Engineer: How does an antibody hold a surface where charged helices flank a loop of small, mostly nonpolar residues? That is the problem posed by this site on a DUF2285 domain-containing protein from Sphingomonadaceae.

Target: MRTKLLHQAPTGSVVSYDRSHLSLYAALLDAEKAGLDWTDAARTLMGINPAAVGAEECWTSHLERARWIVRDGLGNAILAFGQRE

Starting Fv, heavy then light: VH: EVQLQESGPSLVKPSQTLSLTCSVTGDSIKKRLWSWIRKFPGNKLEYMGYISSSGRTAYHPSLKSRISITRDTSKNQHYLQLSSVTTEDTATYYCANTDKGYWGEGTLVTVSA VL: DIVLTQSPATLSVTPGDSVSLSCRASQSVKDWLHWYQQKSHESPRLLIKYATESMSGIPSRFSGSGSGTDFTLSINSVETEDFGMYFCQQGKDLPFTFGGGTKLEIK

A model of the two together, with the target as the first chain:
């Protein structure tokens, strides 16, 4: 179970943080598709105050990470989802 | 280069409404969150509130009955109104975008009879 | 409200000295603790975010440490341009709060 949201999502190869935050990544992609404003998404989906220092960066990096897992091919998705838990 | 500039009266009488404008150049305000902060005599800073990119506002609980933060995206400006002021509202007022670390120069507002 | 207590209130030092400024929170702010510098007649300048992350363009002599309730801003080999006020700010819970500041002044 994830216990901490990083201020900036990881880069590079898929790591355990990604596997423990797959539901967040899916929710961020759904929010993007629905046109939800980032300040509303940060508050409701990520549990951060959008006025906090660095809140936009936290939002952006996690959304970009979610896109990278899905957009950059089946391999990233297999690595992220291949851990059943 | 992004710049923020506060403007408005430097002297306000008790019981009146303090009204300030923050003018932003070099960036569009419509997709960012904007804050107002004030510094009292004695170097005490208070976060007053914000207006988000979706237009939502949040205010310091002690101010929520008197404060209004609004914006006009076509003018690239956001505004602070603080009603029913007393001498305890004398402070330097700043507008800011905290994520990028941009602050206005600040404007001293004195509340005095 | 989360109270931030900064100490000492004033630090008098000679350029070249190394100093540490303390910020203590009344309850955990995790790493949502930020450090600002404000020189006379200037606006606050964000130095360190998230307790330890230096902002772009900040001299390497500034560093932050701590988590939870106890935080430190360190300045190794103070330069004349560093004199001024230093504030910590918590961004974990509304209302966001600032410490009372530490004045760094020339001895």
């Amino acid at each position: 179970m994830r216990t901490k949201l990083l201020h900036q999502a990881p880069t590079g190869s898929v790591v355990s943080y990604d596997r423990s935050h797959l539901s967040l990544y899916a929710a961020l992609l759904d929010a993007e598709k629905a046109g939800l404003d980032w300040t509303d998404a940060a508050r409701t989906l990520m549990g951060i105050n959008p006025a906090a220092v660095g809140a936009e960066e936290c939002w952006t990096s996690h959304l970009e990470r979610a896109r990278w897992i899905v957009r950059d091919g089946l391999g990233n998705a297999i690595l992220a989802f291949g851990q059943r838990e | 280069e992004v710049q923020l500039q506060e403007s408005g009266p430097s002297l306000v009488k008790p019981s009146q409404t303090l009204s300030l404008t923050c003018s932003v150049t070099g960036d569009s305000i419509k997709k960012r969150l904007w804050s107002w902060i004030r510094k009292f005599p004695g170097n005490k800073l208070e976060y007053m509130g914000y207006i988000s990119s979706s237009g939502r506002t949040a205010y310091h609980p002690s101010l929520k009955s008197r404060i209004s933060i609004t914006r006009d995206t076509s003018k690239n400006q956001h505004y602070l109104q603080l009603s029913s002021v007393t001498t305890e509202d004398t402070a330097t007022y700043y507008c800011a975008n905290t994520d990028k670390g941009y602050w206005g120069e600040g404007t001293l507002v004195t509340v005095s009879a | 409200d989360i109270v931030l207590t900064q100490s000492p209130a004033t630090l008098s030092v000679t350029p070249g000295d190394s100093v540490s400024l303390s910020c203590r929170a009344s309850q955990s702010v995790k790493d949502w603790l930020h450090w600002y510098q404000q020189k006379s007649h200037e606006s606050p300048r964000l130095l360190i975010k998230y307790a330890t992350e230096s902002m772009s363009g900040i001299p390497s002599r500034f560093s932050g440490s701590g988590s939870g309730t106890d935080f430190t801003l360190s300045i190794n080999s103070v330069e004349t341009e560093d004199f001024g006020m230093y504030f910590c700010q918590q961004g974990k819970d509304l209302p966001f709060t600032f410490g009372g500041g530490t004045k760094l002044e020339i001895k």

Analyst: It has to complement the charges while fitting closely around the target's I48–G54 loop. Numbering is sequential along each chain, and antibody residues are marked heavy or light. All structures and outcomes here are computed predictions, untested by experiment.

Engineer: Heavy R56 forms a salt bridge with target D40 but lies near positive R43. Light D31 hydrogen-bonds to target H7, and light L94 rests on N49. Would you expect heavy R56→T with light D31→K and L94→E to loosen the hold?

Analyst: No, the predicted hold is about unchanged, so the start remains the parent. Heavy T56 hardly reaches D40 and light K31 has no steady partner, while light E94 hydrogen-bonds to N49 and heavy Y50 to R43. Gains and losses may cancel.

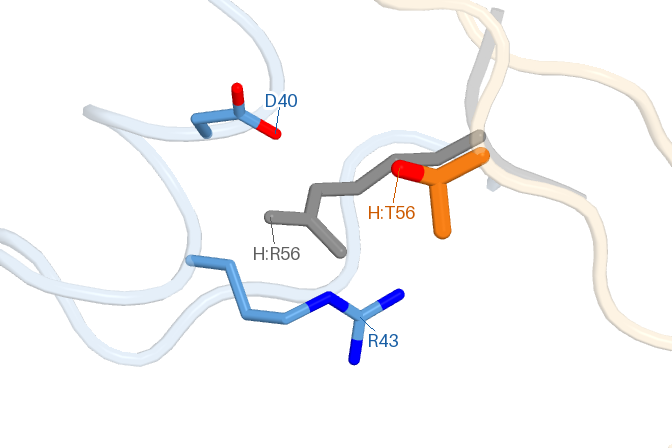
Heavy R56→T beside target D40 and R43, with the old side chain gray, the new one orange and target residues blue. These views use one predicted model apiece and draw its polar contacts as dashes; the text goes by what most predictions agree on, which may be fewer bonds.

Engineer: Heavy S53 hydrogen-bonds to target D37. Does heavy S53→G, with light D31→N and L94→R at the H7 and N49 contacts, improve binding?

Analyst: No, predicted binding is worse, and no reliable pose emerges. Losing the serine hydroxyl or placing arginine near target R43 could contribute, but neither is isolated.

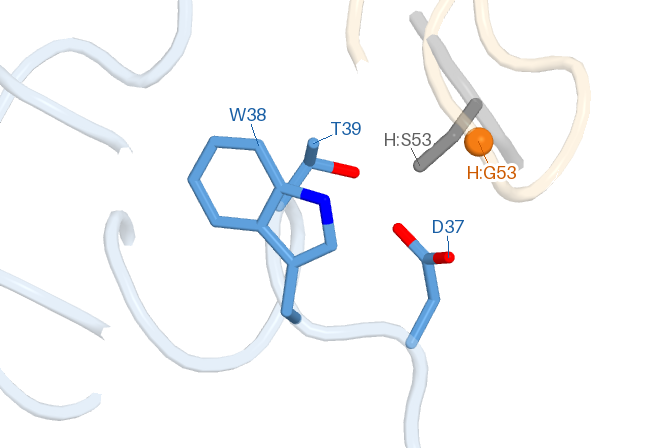
Heavy S53→G with target D37, W38 and T39.

Engineer: Heavy R32 pairs with target E56. In CDR-H3, heavy T98 bonds to the target's A51 backbone, and heavy D99 to the G54 backbone, close to E56. Do heavy R32→K, T98→G and D99→S improve affinity?

Analyst: Yes, predicted affinity improves greatly, and this becomes the parent. Heavy K32 keeps the salt bridge, G98 only grazes A51–V53, and S99 bonds to the backbone at G54 and E56. Removing an acid beside E56 plausibly relieves repulsion, and glycine may let the loop settle, though the substitutions share the credit.

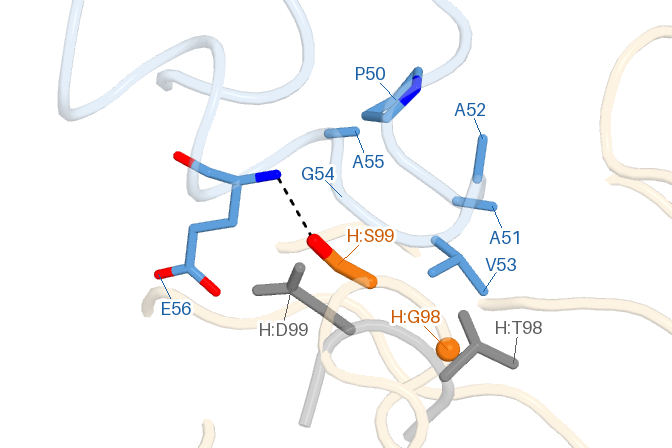
Heavy D99→S and T98→G along target P50–E56.

Engineer: Light F96 lies against target N49, A51 and A52. Would light F96→L hurt the grip, combined with heavy R56→H and light D31→S at the D40 and H7 contacts?

Analyst: Yes, the modelled grip weakens. Light L96 still covers A51 and A52, and light S31 bonds to H7. However, heavy H56 gives up the D40 salt bridge, and light Y50 loses its bond to the V53 backbone. Those losses may matter more than the leucine.

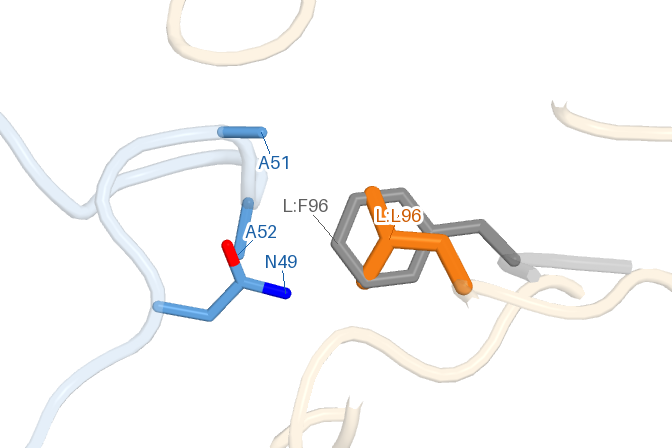
Light F96→L near target N49, A51 and A52.

Engineer: Heavy S54 touches target D37 and bonds to D40, heavy S99 bonds to the target backbone, and light G91 brushes A52. Is binding diminished by heavy S54→V and S99→I with light G91→S?

Analyst: Yes, sharply in the prediction, with no dependable pose. Branched, nonpolar side chains probably suit these close polar contacts poorly, though light S91 could also crowd the loop.

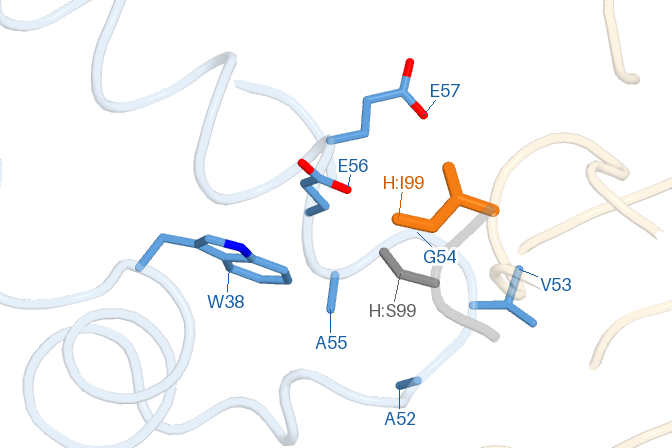
Heavy S99→I with target W38 and A52–E57.

Engineer: Heavy L33 contacts target T39, P50 and A51, and light W32 lies on H7 and A52. Do heavy L33→M and light W32→H, plus heavy S54→H beside D37 and D40, reduce the hold?

Analyst: Yes, the predicted hold is reduced. Heavy M33 keeps the same partners, but heavy H54 loses the D40 bond and light H32 scarcely meets H7. The missing hydroxyl and smaller ring are likely costs.

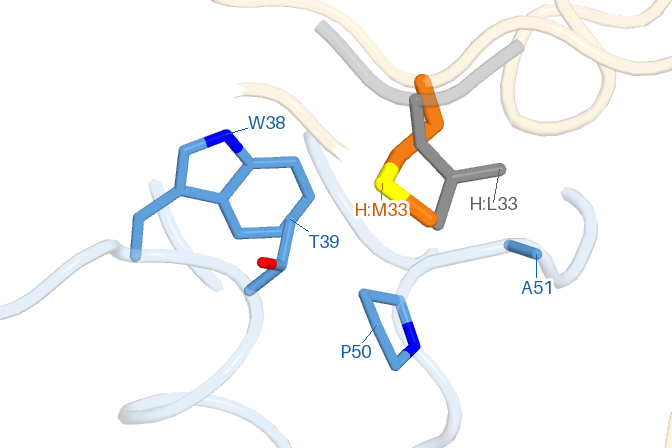
Heavy L33→M among target W38, T39, P50 and A51.

Engineer: Would you expect light F96→P alone, where the ring meets target N49, A51 and A52, to loosen the hold?

Analyst: Yes, it is predicted to loosen considerably. Proline only skims N49 and A51, and new contacts elsewhere do not compensate. It probably leaves the target loop poorly covered and may distort CDR-L3.

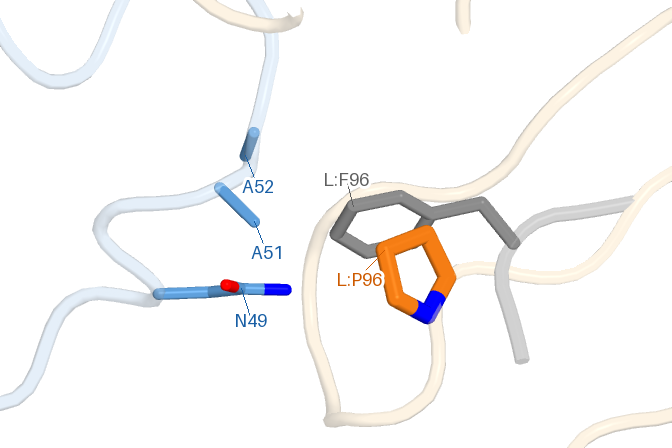
Light F96→P beside target N49, A51 and A52.

Engineer: Heavy K31 makes a backbone hydrogen bond with target W38, and heavy S52 sits against T39. Do heavy K31→R and S52→N, with light F96→Y over the loop, improve binding?

Analyst: No, computed binding is far worse, and the pose is uncertain. Each substitution adds bulk, so crowding is plausible, but no contact identifies the cause.

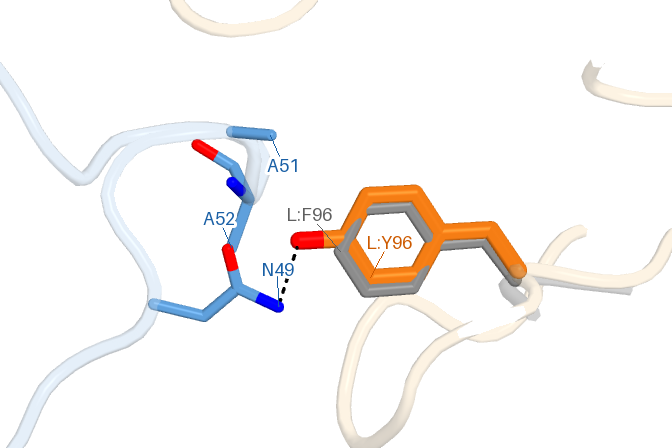
Light F96→Y with target N49, A51 and A52.

Engineer: Light Y50 leans on target H7 and G54 and bonds to the V53 backbone. Does light Y50→F improve affinity?

Analyst: No, predicted affinity is steady, and the parent stays. Phenylalanine keeps the ring contacts without the hydrogen bond, while light E53 gains a bond to H7. The hydroxyl appears dispensable.

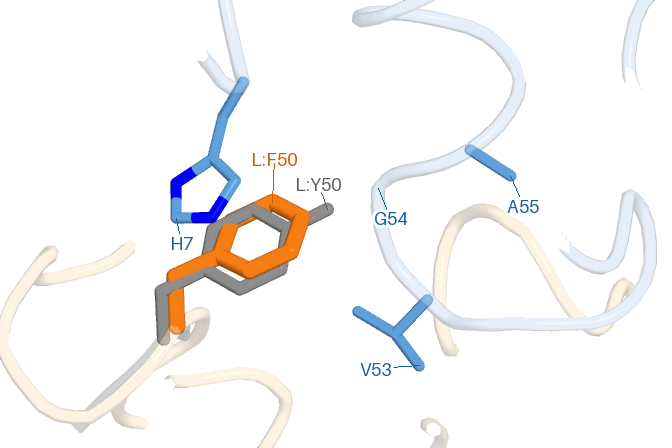
Light Y50→F near target H7, V53, G54 and A55.

Engineer: Heavy K100 makes only glancing contact with target E56. Would heavy K100→I hurt the grip?

Analyst: Yes, it is expected to weaken binding. Isoleucine just grazes E56 and E57, so direct contacts explain little. Lysine probably attracts these acids even without close contact.

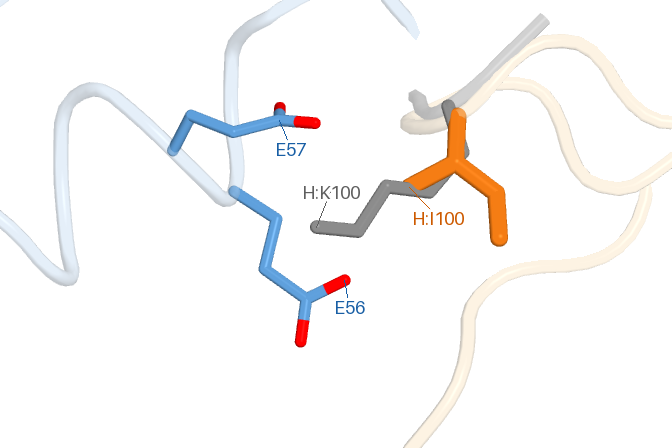
Heavy K100→I beside target E56 and E57.

Engineer: Heavy S53 bonds to target D37 and T39, heavy S54 to D40, and light L94 touches N49. Is binding diminished by heavy S53→T and S54→Q with light L94→G?

Analyst: Yes, greatly in the model. Heavy T53 and Q54 keep the hydrogen bonds, yet heavy L33 and S52 lose T39, and light G94 has no stable contact. The larger residues may push CDR-H2 out of position, although the glycine could be responsible too.

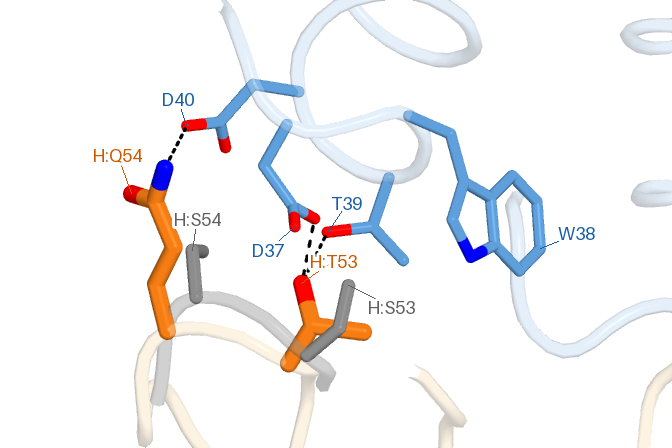
Heavy S53→T and S54→Q against target D37–D40.

Engineer: Heavy Y50 rests on target A51. Does heavy Y50→G reduce the hold when combined with heavy S54→D and S99→G, at the D40 and backbone contacts?

Analyst: Yes, the predicted hold is much reduced, with no trustworthy pose. Removing the ring could leave a cavity, and aspartate would face acidic D37 and D40. Their separate effects, and that of heavy G99, are unknown.

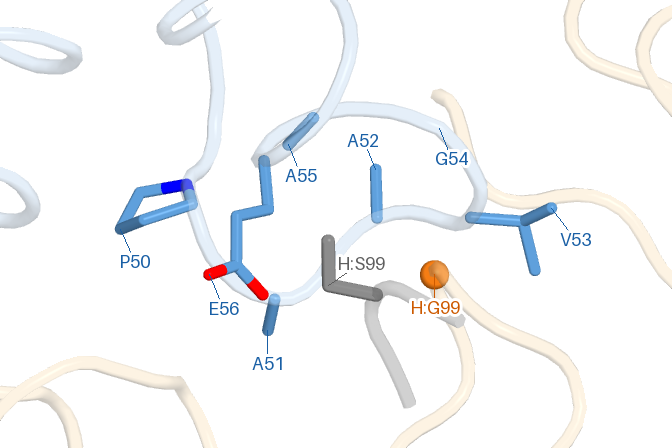
Heavy S99→G with target P50–E56, the variant laid onto the parent's pose.

Engineer: Would you expect light L94→E by itself, replacing the leucine on target N49, to loosen the hold?

Analyst: No, it tightens the predicted hold, and this is the new parent. Glutamate hydrogen-bonds to N49, heavy Y50 bonds to R43, and heavy R56 no longer sits close to R43. An acid seems to suit this polar, positive corner. Its companion substitutions may have masked that earlier.

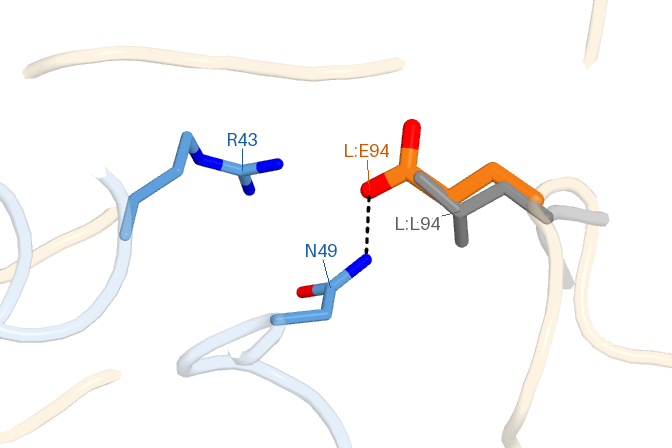
Light L94→E near target R43 and N49.

Engineer: Heavy Y50 now engages target R43 and A51, heavy S53 bonds to D37 and T39, and light E94 to N49. Do heavy Y50→N and S53→G with light E94→I improve binding?

Analyst: No, predicted binding is far worse. Heavy N50 hardly meets A51, heavy G53 keeps only a backbone bond to T39, and light I94 merely brushes N49. Stripping polar contacts across this region probably adds up.

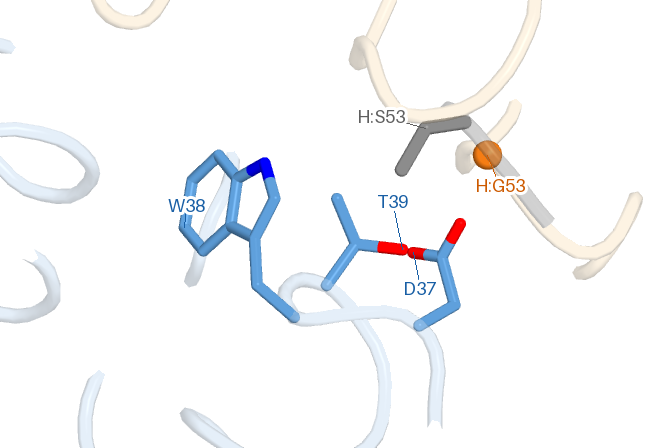
Heavy S53→G beside target D37, W38 and T39.

Engineer: Light H34 touches target V53. Light Y50 covers H7 and G54 and bonds to the V53 and G54 backbone, while light F96 meets N49, A51 and A52. Do light H34→V, Y50→S and F96→L improve affinity?

Analyst: Yes, predicted affinity improves, and all are kept. Light V34 stays on V53, S50 bonds to H7, and L96 touches A51. Light W32 spreads onto G54 and A55, and light D31 trades H7 for a salt bridge with K4, though light E94 loses its N49 bond. Smaller residues may let the light chain reseat, but none earns individual credit.

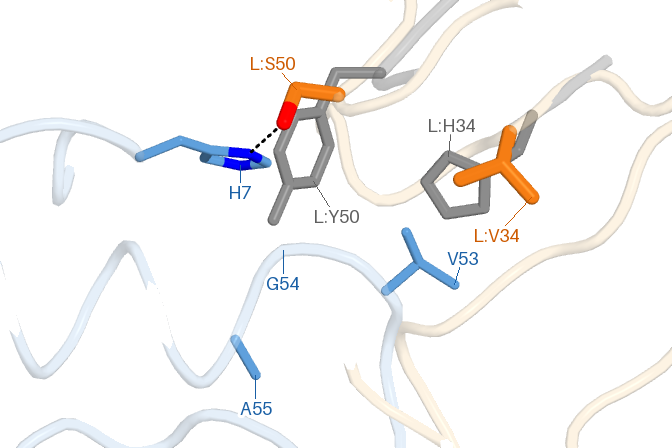
Light Y50→S and H34→V with target H7, V53, G54 and A55.

Engineer: Which design is best overall?

Analyst: That variant, which is predicted to bind far better than the start and has a confidently modelled interface. It carries heavy R32→K, T98→G and D99→S, and light H34→V, Y50→S, L94→E and F96→L.

Final Fv: VH: EVQLQESGPSLVKPSQTLSLTCSVTGDSIKKKLWSWIRKFPGNKLEYMGYISSSGRTAYHPSLKSRISITRDTSKNQHYLQLSSVTTEDTATYYCANGSKGYWGEGTLVTVSA VL: DIVLTQSPATLSVTPGDSVSLSCRASQSVKDWLVWYQQKSHESPRLLIKSATESMSGIPSRFSGSGSGTDFTLSINSVETEDFGMYFCQQGKDEPLTFGGGTKLEIK

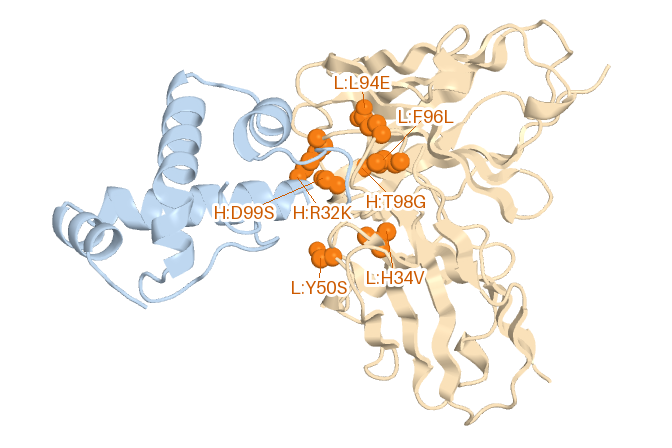
The final complex, with the target pale blue, the binder pale orange and side chains that differ from the start as orange spheres.

Engineer: What does this target want from a binder?

Analyst: The predictions favor matched charges around a nonpolar center. In the final model, heavy K32, K100 and R56 pair with target E56, E57 and D40, respectively, and light K49 also meets E57. Light D31 and E94 pair with target K4 and R43. Small serines at heavy 52–54 fit the D37–D40 stretch, while heavy G98 and S99 follow the target backbone.

The central loop takes nonpolar cover from heavy L33 and Y50 and light W32, V34 and L96. Phenylalanine also serves at light 96, and light 50 need not be aromatic.

Single substitutions argue against proline at light 96 and isoleucine in place of heavy K100. Combined ones argue, less directly, against enlarging the CDR-H2 serines, shrinking heavy Y50 or light W32, and placing acids beside the target's own.